The site on this Sel1 repeat family protein poses a mixed chemical problem. Its helices and loops display tyrosines, phenylalanines and lysines around glycines that leave the backbone uncovered. A nanobody has to cover the aromatic surface while supplying partners for the hydroxyls and peptide groups it takes out of water.

Target sequence: MKPNRKLFLAAALAALISTPLHADLEAGLEAYAKGDHAEAYRQYKQAAEAGDVDAFGKLAGMYLYGVGTEKDYSKSYIWFGMAQHGGDKYAEKFKLAASSAMTLDKVKKAEEILAGYIKRLEE

Starting nanobody: EVQLVESGGGLVQAGGFLRLSCELRGSISSLKYMAWFRQAPGKEREFVAGMNSNGNSVEFVKGRFTISRDNAKSTVYLQMSSLKPEDTAIYFCARPNFDFGYPPPEDFPYWGRGTQVTVSS

This is the structural model for those sequences.
């Protein structure tokens, strides 16, 4: 038995305060588990665009691998950058992996978009 | 019960090549997403390559390491070429509970014991 009472209490409190925010992420996880990757993509995208930090890396991964959507290294770069900003310690290496498949101009454009998103989050 | 069994490591001179294998055994025989990690002495374990069930892959050691799979044998491979002393590490295969990898390590409940790769100068 793991004594996760601190994590349990924190998760319960977060659920009481932020339940609508995490609903799309949970729906995406369920769709993914059932193999409905197109639905998982739609739900992760909604969660990420609503600012659910836990959805950023999942959406980025769907673009990186082309799961539930067409492969898109630029969008993968941007959403891994958002995940990195949100504290995901693995996001930087996957962001760099996406960039290695992009032209320099595409990387520059993606960096400008990412910077804009980060600025909006900080306001 | 799930087992990941790595093989194919060893001592090799710089510029050489190795092919690592990882066989999935036990109650789960579907590969789905599979990944290779490595850990050099004194360093954190780091992602090397991964491949989802559709065959789409990400390889961090561009141009030198290639991941592939054989679903009929429940085996994933890491073809390593142009090896350098900096590639010296224990190489692990891993499989998450979910079907695709964007993996923090806590999402990988299944790990092999690892296979040592040593590249001499």
């Amino acid at each position: 038995m793991k004594p996760n009472r601190k994590l349990f209490l924190a998760a319960a409190l977060a659920a009481l305060i932020s339940t609508p925010l995490h609903a799309d992420l949970e729906a995406g996880l369920e769709a993914y588990a059932k193999g409905d990757h197109a639905e998982a993509y739609r739900q992760y995208k909604q969660a990420a665009e609503a600012g659910d930090v836990d959805a950023f890396g999942k959406l980025a991964g769907m673009y990186l691998y082309g799961v539930g959507t067409e492969k898109d290294y630029s969008k993968s770069y941007i959403w891994f950058g958002m995940a990195q900003h949100g504290g995901d310690k693995y996001a930087e290496k996957f962001k760099l992996a996406a960039s290695s498949a992009m032209t320099l101009d595409k990387v520059k454009k993606a960096e400008e978009i990412l910077a804009g998103y980060i600025k909006r989050l900080e306001e | 019960e799930v087992q990941l069994v790595e093989s194919g490591g060893g001592l090799v001179q710089a510029g050489g090549f190795l092919r690592l294998s990882c066989e999935l055994r036990g109650s789960i025989s579907s590969l789905k997403y599979m990944a290779w990690f490595r850990q050099a002495p004194g360093k954190e374990r780091e992602f090397v390559a991964g491949m989802n069930s559709n065959g789409n892959s990400v390889e961090f050691v561009k141009g030198r390491f290639t991941i592939s799979r054989d679903n009929a044998k429940s085996t994933v491979y890491l073809q390593m070429s142009s090896l350098k002393p900096e590639d010296t590490a224990i190489y692990f295969c891993a499989r998450p509970n979910f079907d695709f990898g964007y993996p923090p390590p806590e999402d990988f409940p299944y790990w092999g014991r690892g296979t040592q790769v040593t590249v001499s100068s």

Every structure and binding outcome described here is computed, not measured.

## Round 1: D99→T

The CDR3 substitution D99→T ranks lower than the starting design, which remains the parent sequence. The aspartate rests against target Y32, whereas the threonine variant cannot be placed reliably. A β-branched side chain may suit this part of the loop poorly, or the charge may matter.

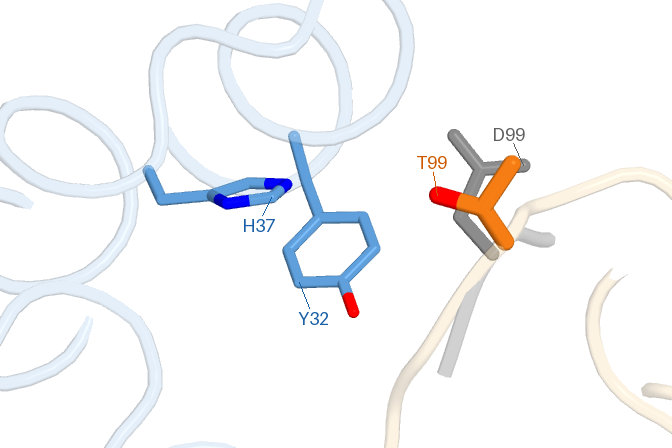
D99→T beside target Y32 and H37, with the old side chain gray, the new one orange and target residues blue. These views use one predicted model apiece and draw its polar contacts as dashes; the text counts only contacts that most of the models share.

## Round 2: D107→Y

With D107→Y, also in CDR3, the nanobody is predicted to bind more weakly, and the parent sequence stands. The aspartate only grazes target K58, and the variant's position is uncertain. Opposite charges attract without close packing, so losing an acid near that lysine could be the cost.

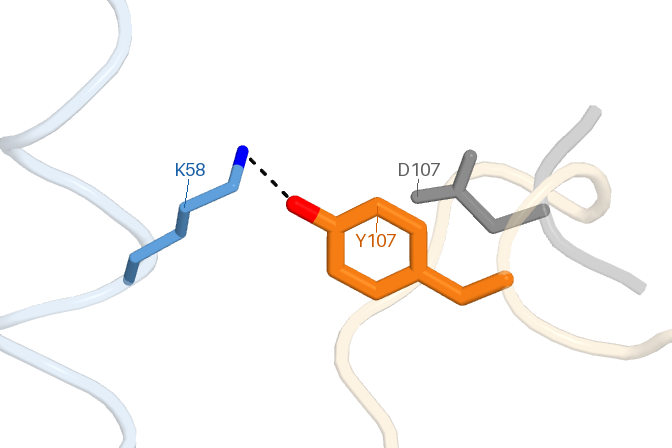
D107→Y near target K58.

## Round 3: P103→G

The calculation favors P103→G, and it enters the parent sequence. This CDR3 proline just brushes target Y90, and glycine is similarly peripheral to target Y90 and F94. The larger changes are nearby: binder F100 gains packing against target Y65, while binder Y102 loses its packing and backbone hydrogen bond with target A91. Removing the ring probably lets the loop settle differently.

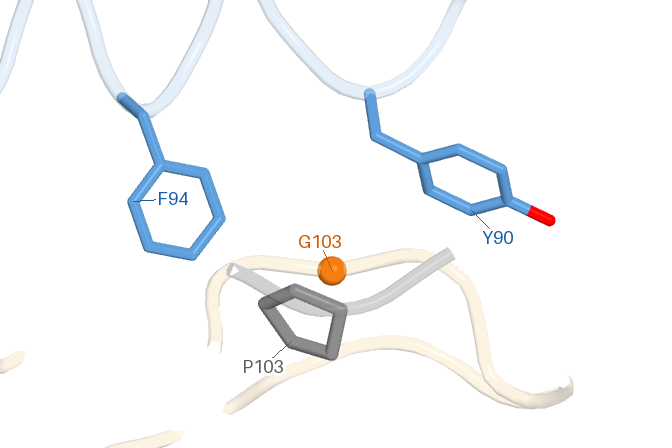
P103→G with target Y90 and F94.

## Round 4: G101→P + Y102→N

The CDR3 pair G101→P + Y102→N ranks far lower and is dropped. In the parent sequence, the G101 backbone hydrogen-bonds to target Y65, while binder Y102 lies among target G57, F80, Y90 and F94 and hydrogen-bonds to target D88. The variant gives no dependable complex. Proline restricts the backbone and removes its NH, but this round cannot separate that from losing the tyrosine.

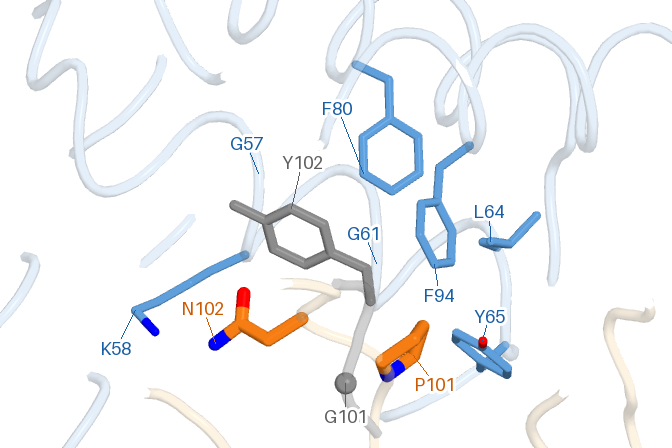
G101→P + Y102→N laid onto the earlier design's pose, with target G57, Y65, F80 and F94.

## Round 5: Y102→N + P104→G

For Y102→N + P104→G the predicted effect is positive, and both are carried forward. Asparagine gives up the tyrosine's broad packing and its bond to target D88, but stays against target F80 and hydrogen-bonds to the backbone of target G57. A short amide is a plausible partner for main chain left exposed by glycine.

Further along CDR3, glycine at 104 retains little of the proline's contact with target Y90, and binder F100 stops packing against target Y32. The gain belongs to the pair, and it comes despite reduced packing.

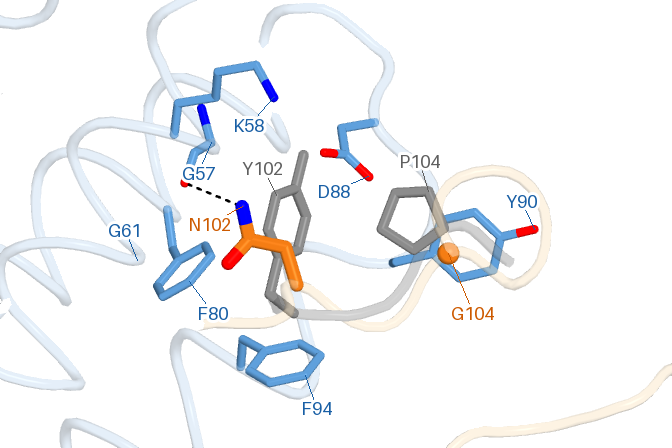
Y102→N + P104→G among target G57, F80, D88, Y90 and F94.

## Round 6: G101→P

On its own, G101→P is strongly disfavored, so glycine stays. The backbone hydrogen bond to target Y65 gives way to a glancing contact, as one might expect of a residue with no NH to donate. Binder F100 regains packing against target Y32 and binder F98 leaves target L29, suggesting that the disturbance spreads along the loop. This proline could well account for round 4.

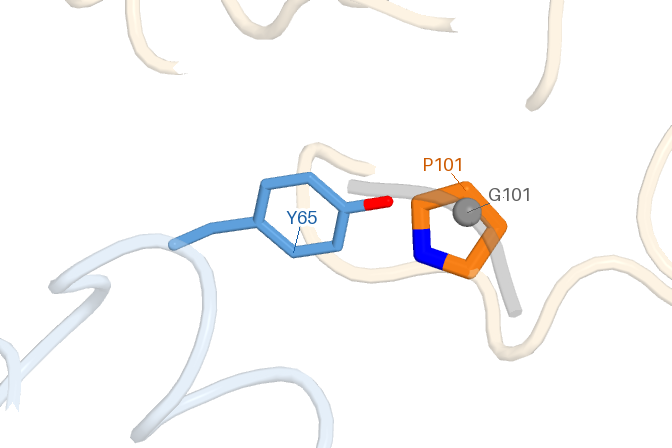
G101→P next to target Y65.

## Round 7: E106→K

Reversing a CDR3 charge with E106→K is predicted to weaken binding, and the substitution is not kept. Glutamate lies against target Y90 and hydrogen-bonds to it, while lysine finds no lasting partner. Binder F60 gains packing with target A97, but that apparently does not make up for losing a good acceptor for the tyrosine hydroxyl.

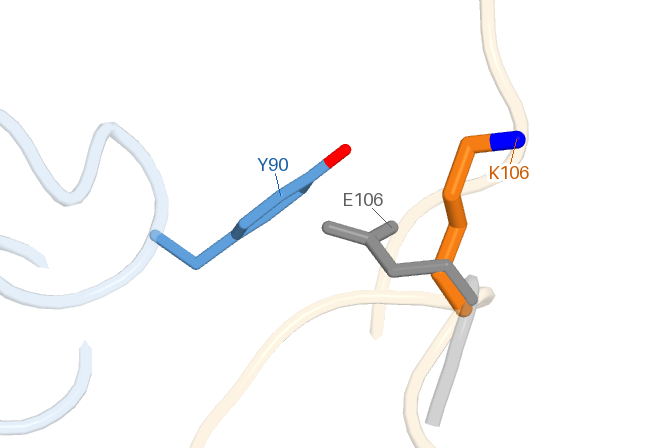
E106→K beside target Y90.

## Round 8: Y33→K + N102→Q

Y33→K + N102→Q has a large negative predicted effect, leaving the parent sequence unchanged. Binder Y33, in CDR1, both packs against and hydrogen-bonds to target Y65, and binder N102 engages target G57 and F80. Removing the ring or lengthening the amide could each do harm, but the variant has no trustworthy placement to examine.

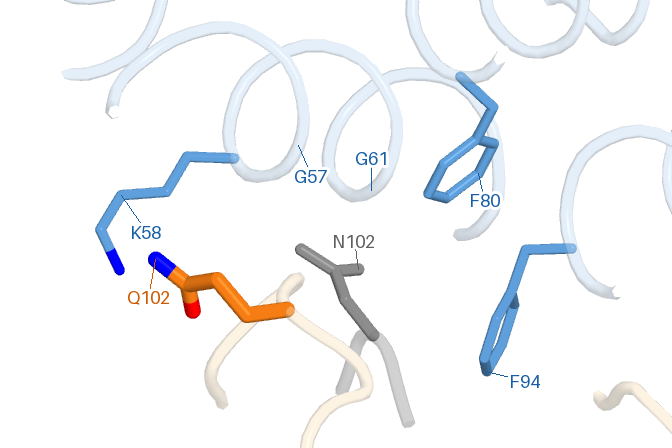
N102→Q laid onto the earlier design's pose, near target G57, G61, F80 and F94.

## Round 9: Y33→W + E106→Y

The variant carrying Y33→W + E106→Y is predicted to bind much more weakly and is set aside. The original residues hydrogen-bond to target Y65 and Y90, respectively. Both replacements are bulkier and offer different hydrogen-bonding geometry, which may spoil the fit. The complex is too uncertain to show how, and neither substitution is isolated.

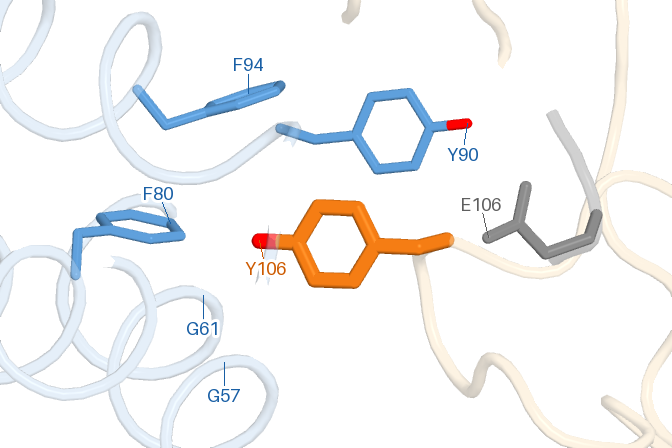
E106→Y laid onto the earlier design's pose, with target F80, Y90 and F94.

## Round 10: F98→G + F100→M

F98→G + F100→M is predicted to bind more tightly, and this CDR3 variant becomes the parent sequence. Position 98 gives up its packing against target L29 and Y32, keeping only a faint touch on the latter. Methionine at 100 preserves the phenylalanine's contacts with target G61, M62, Y65 and V67, leaves target K58, and adds packing and a backbone hydrogen bond to target Y32.

Elsewhere, binder N102 comes against target F94, and binder N52 loses packing with target Y65. My reading is that a flexible hydrophobic chain, with less bulk nearby, follows this surface better than two rigid rings, though neither substitution can take the credit alone.

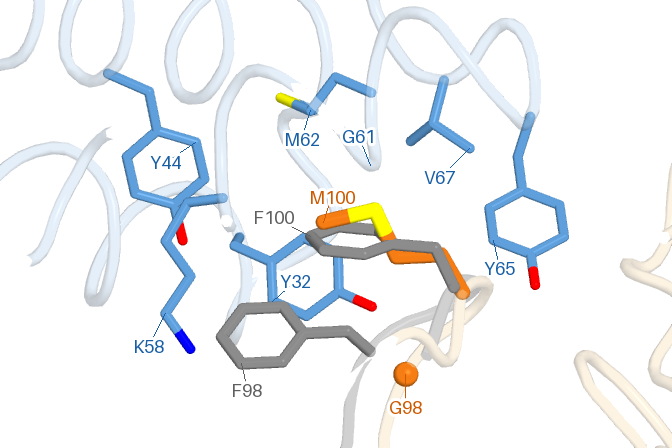
F98→G + F100→M with target Y32, G61, M62, Y65 and V67.

## Round 11: G98→F + G101→L

Together, G98→F + G101→L rank far below the parent sequence, which keeps both glycines. Binder G98 hardly meets target Y32, whereas binder G101 supplies the backbone bond to target Y65. No reliable arrangement emerges for the variant. Earlier designs accommodate phenylalanine at 98, so the leucine is the likelier culprit.

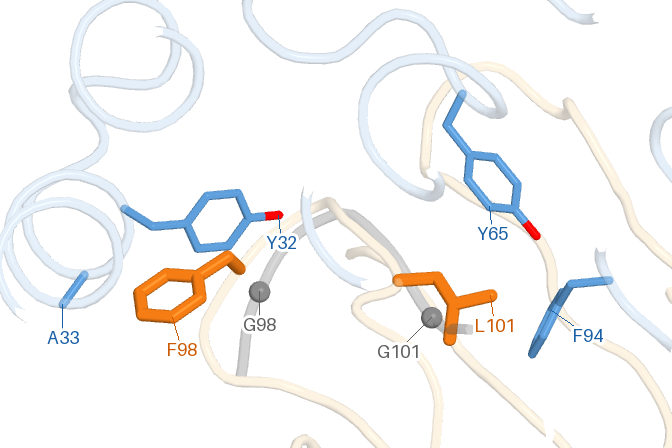
G98→F + G101→L near target Y32, A33, Y65 and F94.

## Round 12: G104→P

Restoring proline with G104→P is disfavored, and glycine is retained. Proline packs against target Y90 more fully than glycine does, but binder E106 loses both its packing and its hydrogen bond there, and binder M100 loses target V67. The ring seems to gain its own contact at the expense of more useful ones.

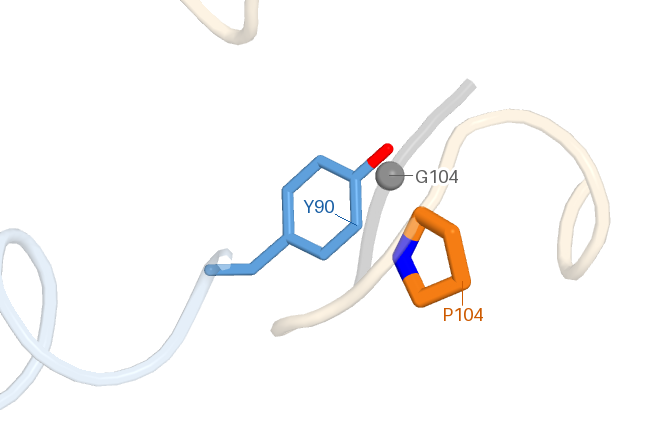
G104→P against target Y90.

## Round 13: G98→W + N102→Q

The calculation strongly disfavors G98→W + N102→Q, so neither is adopted. Tryptophan lies against target Y32, while binder M100 stops packing against target Y32 and V67. Glutamine touches target G57, G61 and F80 but lacks the asparagine's bond to the G57 backbone and its contact with target F94. The indole may displace the methionine, and the extra methylene may misplace the amide; their shares are unknown.

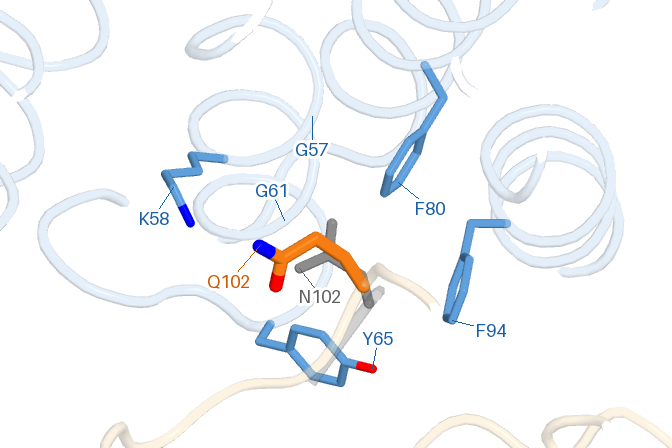
N102→Q among target G57, G61, F80 and F94.

## Round 14: G101→L

G101→L alone is predicted to bind far more weakly and is discarded. Leucine reaches target F94, but the backbone bond to target Y65 disappears. Binder N52 also loses its bond to that tyrosine's backbone, and binder M100 comes away from target G61 and Y65. Unlike proline, leucine has an NH, so the common explanation is probably that this position needs glycine's small size or backbone angles.

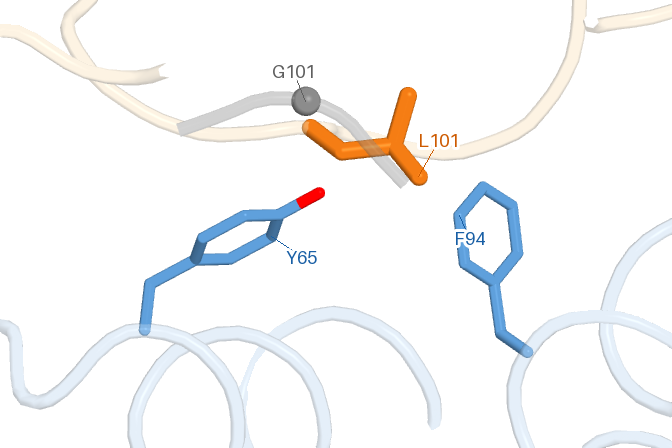
G101→L with target Y65 and F94.

## Round 15: G98→L + G103→I

The predicted effect of G98→L + G103→I is strongly negative, and the parent sequence holds. Both glycines make only marginal contact, the first with target Y32 and the second with target Y90 and F94. The variant cannot be positioned with confidence, so contacts do not explain the result. Branched side chains may obstruct the shape CDR3 needs.

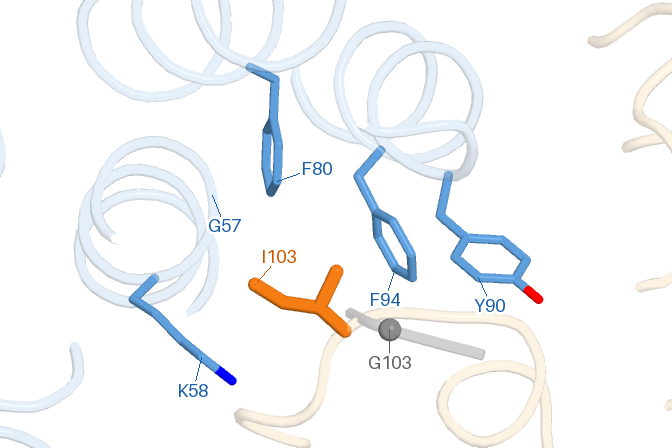
G103→I near target G57, F80, Y90 and F94.

## Round 16: V58→M + G98→A

V58→M + G98→A ranks much lower and is not carried forward. Binder V58, in CDR2, nestles against target L64, Y65 and F94, while binder G98 skims target Y32. The variant's binding geometry is unresolved. Methionine may be too long for the valine's niche, but an effect of alanine on the loop cannot be excluded.

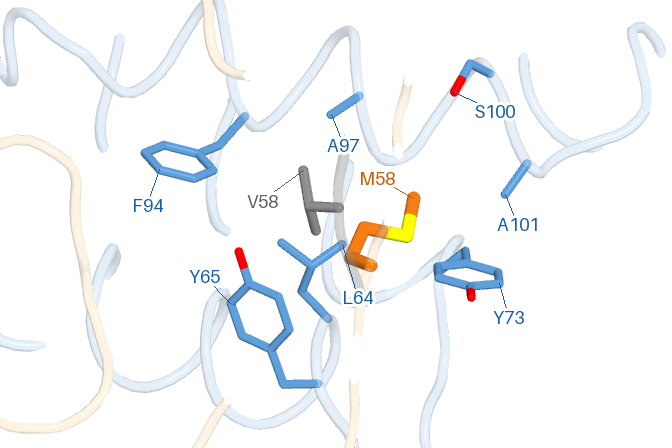
V58→M beside target L64, Y65, F94 and A97.

## What the target asks of a binder

The best design is the parent sequence from round 10, carrying F98→G + F100→M + Y102→N + P103→G + P104→G. It ranks far higher than the start, and its interface is predicted with confidence.

Final nanobody: EVQLVESGGGLVQAGGFLRLSCELRGSISSLKYMAWFRQAPGKEREFVAGMNSNGNSVEFVKGRFTISRDNAKSTVYLQMSSLKPEDTAIYFCARPNGDMGNGGPEDFPYWGRGTQVTVSS

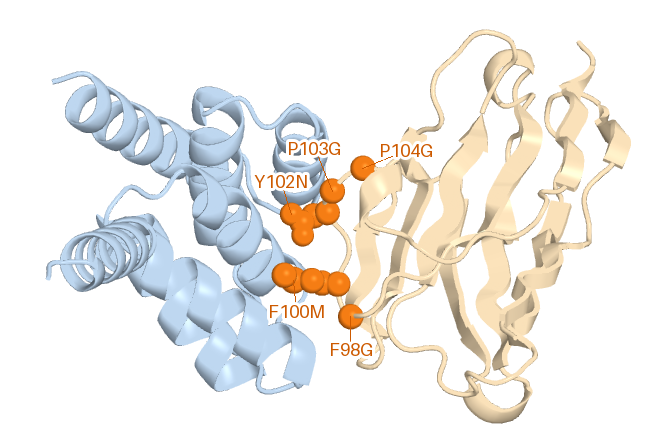
The whole final complex, with the target pale blue, the binder pale orange and side chains that differ from the start as orange spheres.

The predictions favor a binder that surrounds target Y65, with hydrogen bonds from binder Y33, N52, N56 and the G101 backbone, and hydrophobic packing from a compact V58 and a flexible M100. The backbone at binder 99 and 100 bonds to target Y32, and aspartate is preferred to threonine at 99. The favored designs offer the target G57 backbone a short amide at 102, and target Y90 a carboxylate at 106. In the binder framework, F47 and F60 cover target F94 and E46 forms a salt bridge with target K93, although these positions are never varied.

The clearest thing to avoid is replacing binder G101, where proline and leucine are each strongly disfavored. The calculation also prefers glycine to proline at 103 and 104, and the existing acids to lysine at 106 or tyrosine at 107. Replacing Y33, V58, G98 or N102 ranks far lower too, but only paired substitutions support those cautions. Overall, the predictions favor a CDR3 free to bring its backbone and polar groups up to the target, and disfavor added packing that costs those hydrogen bonds.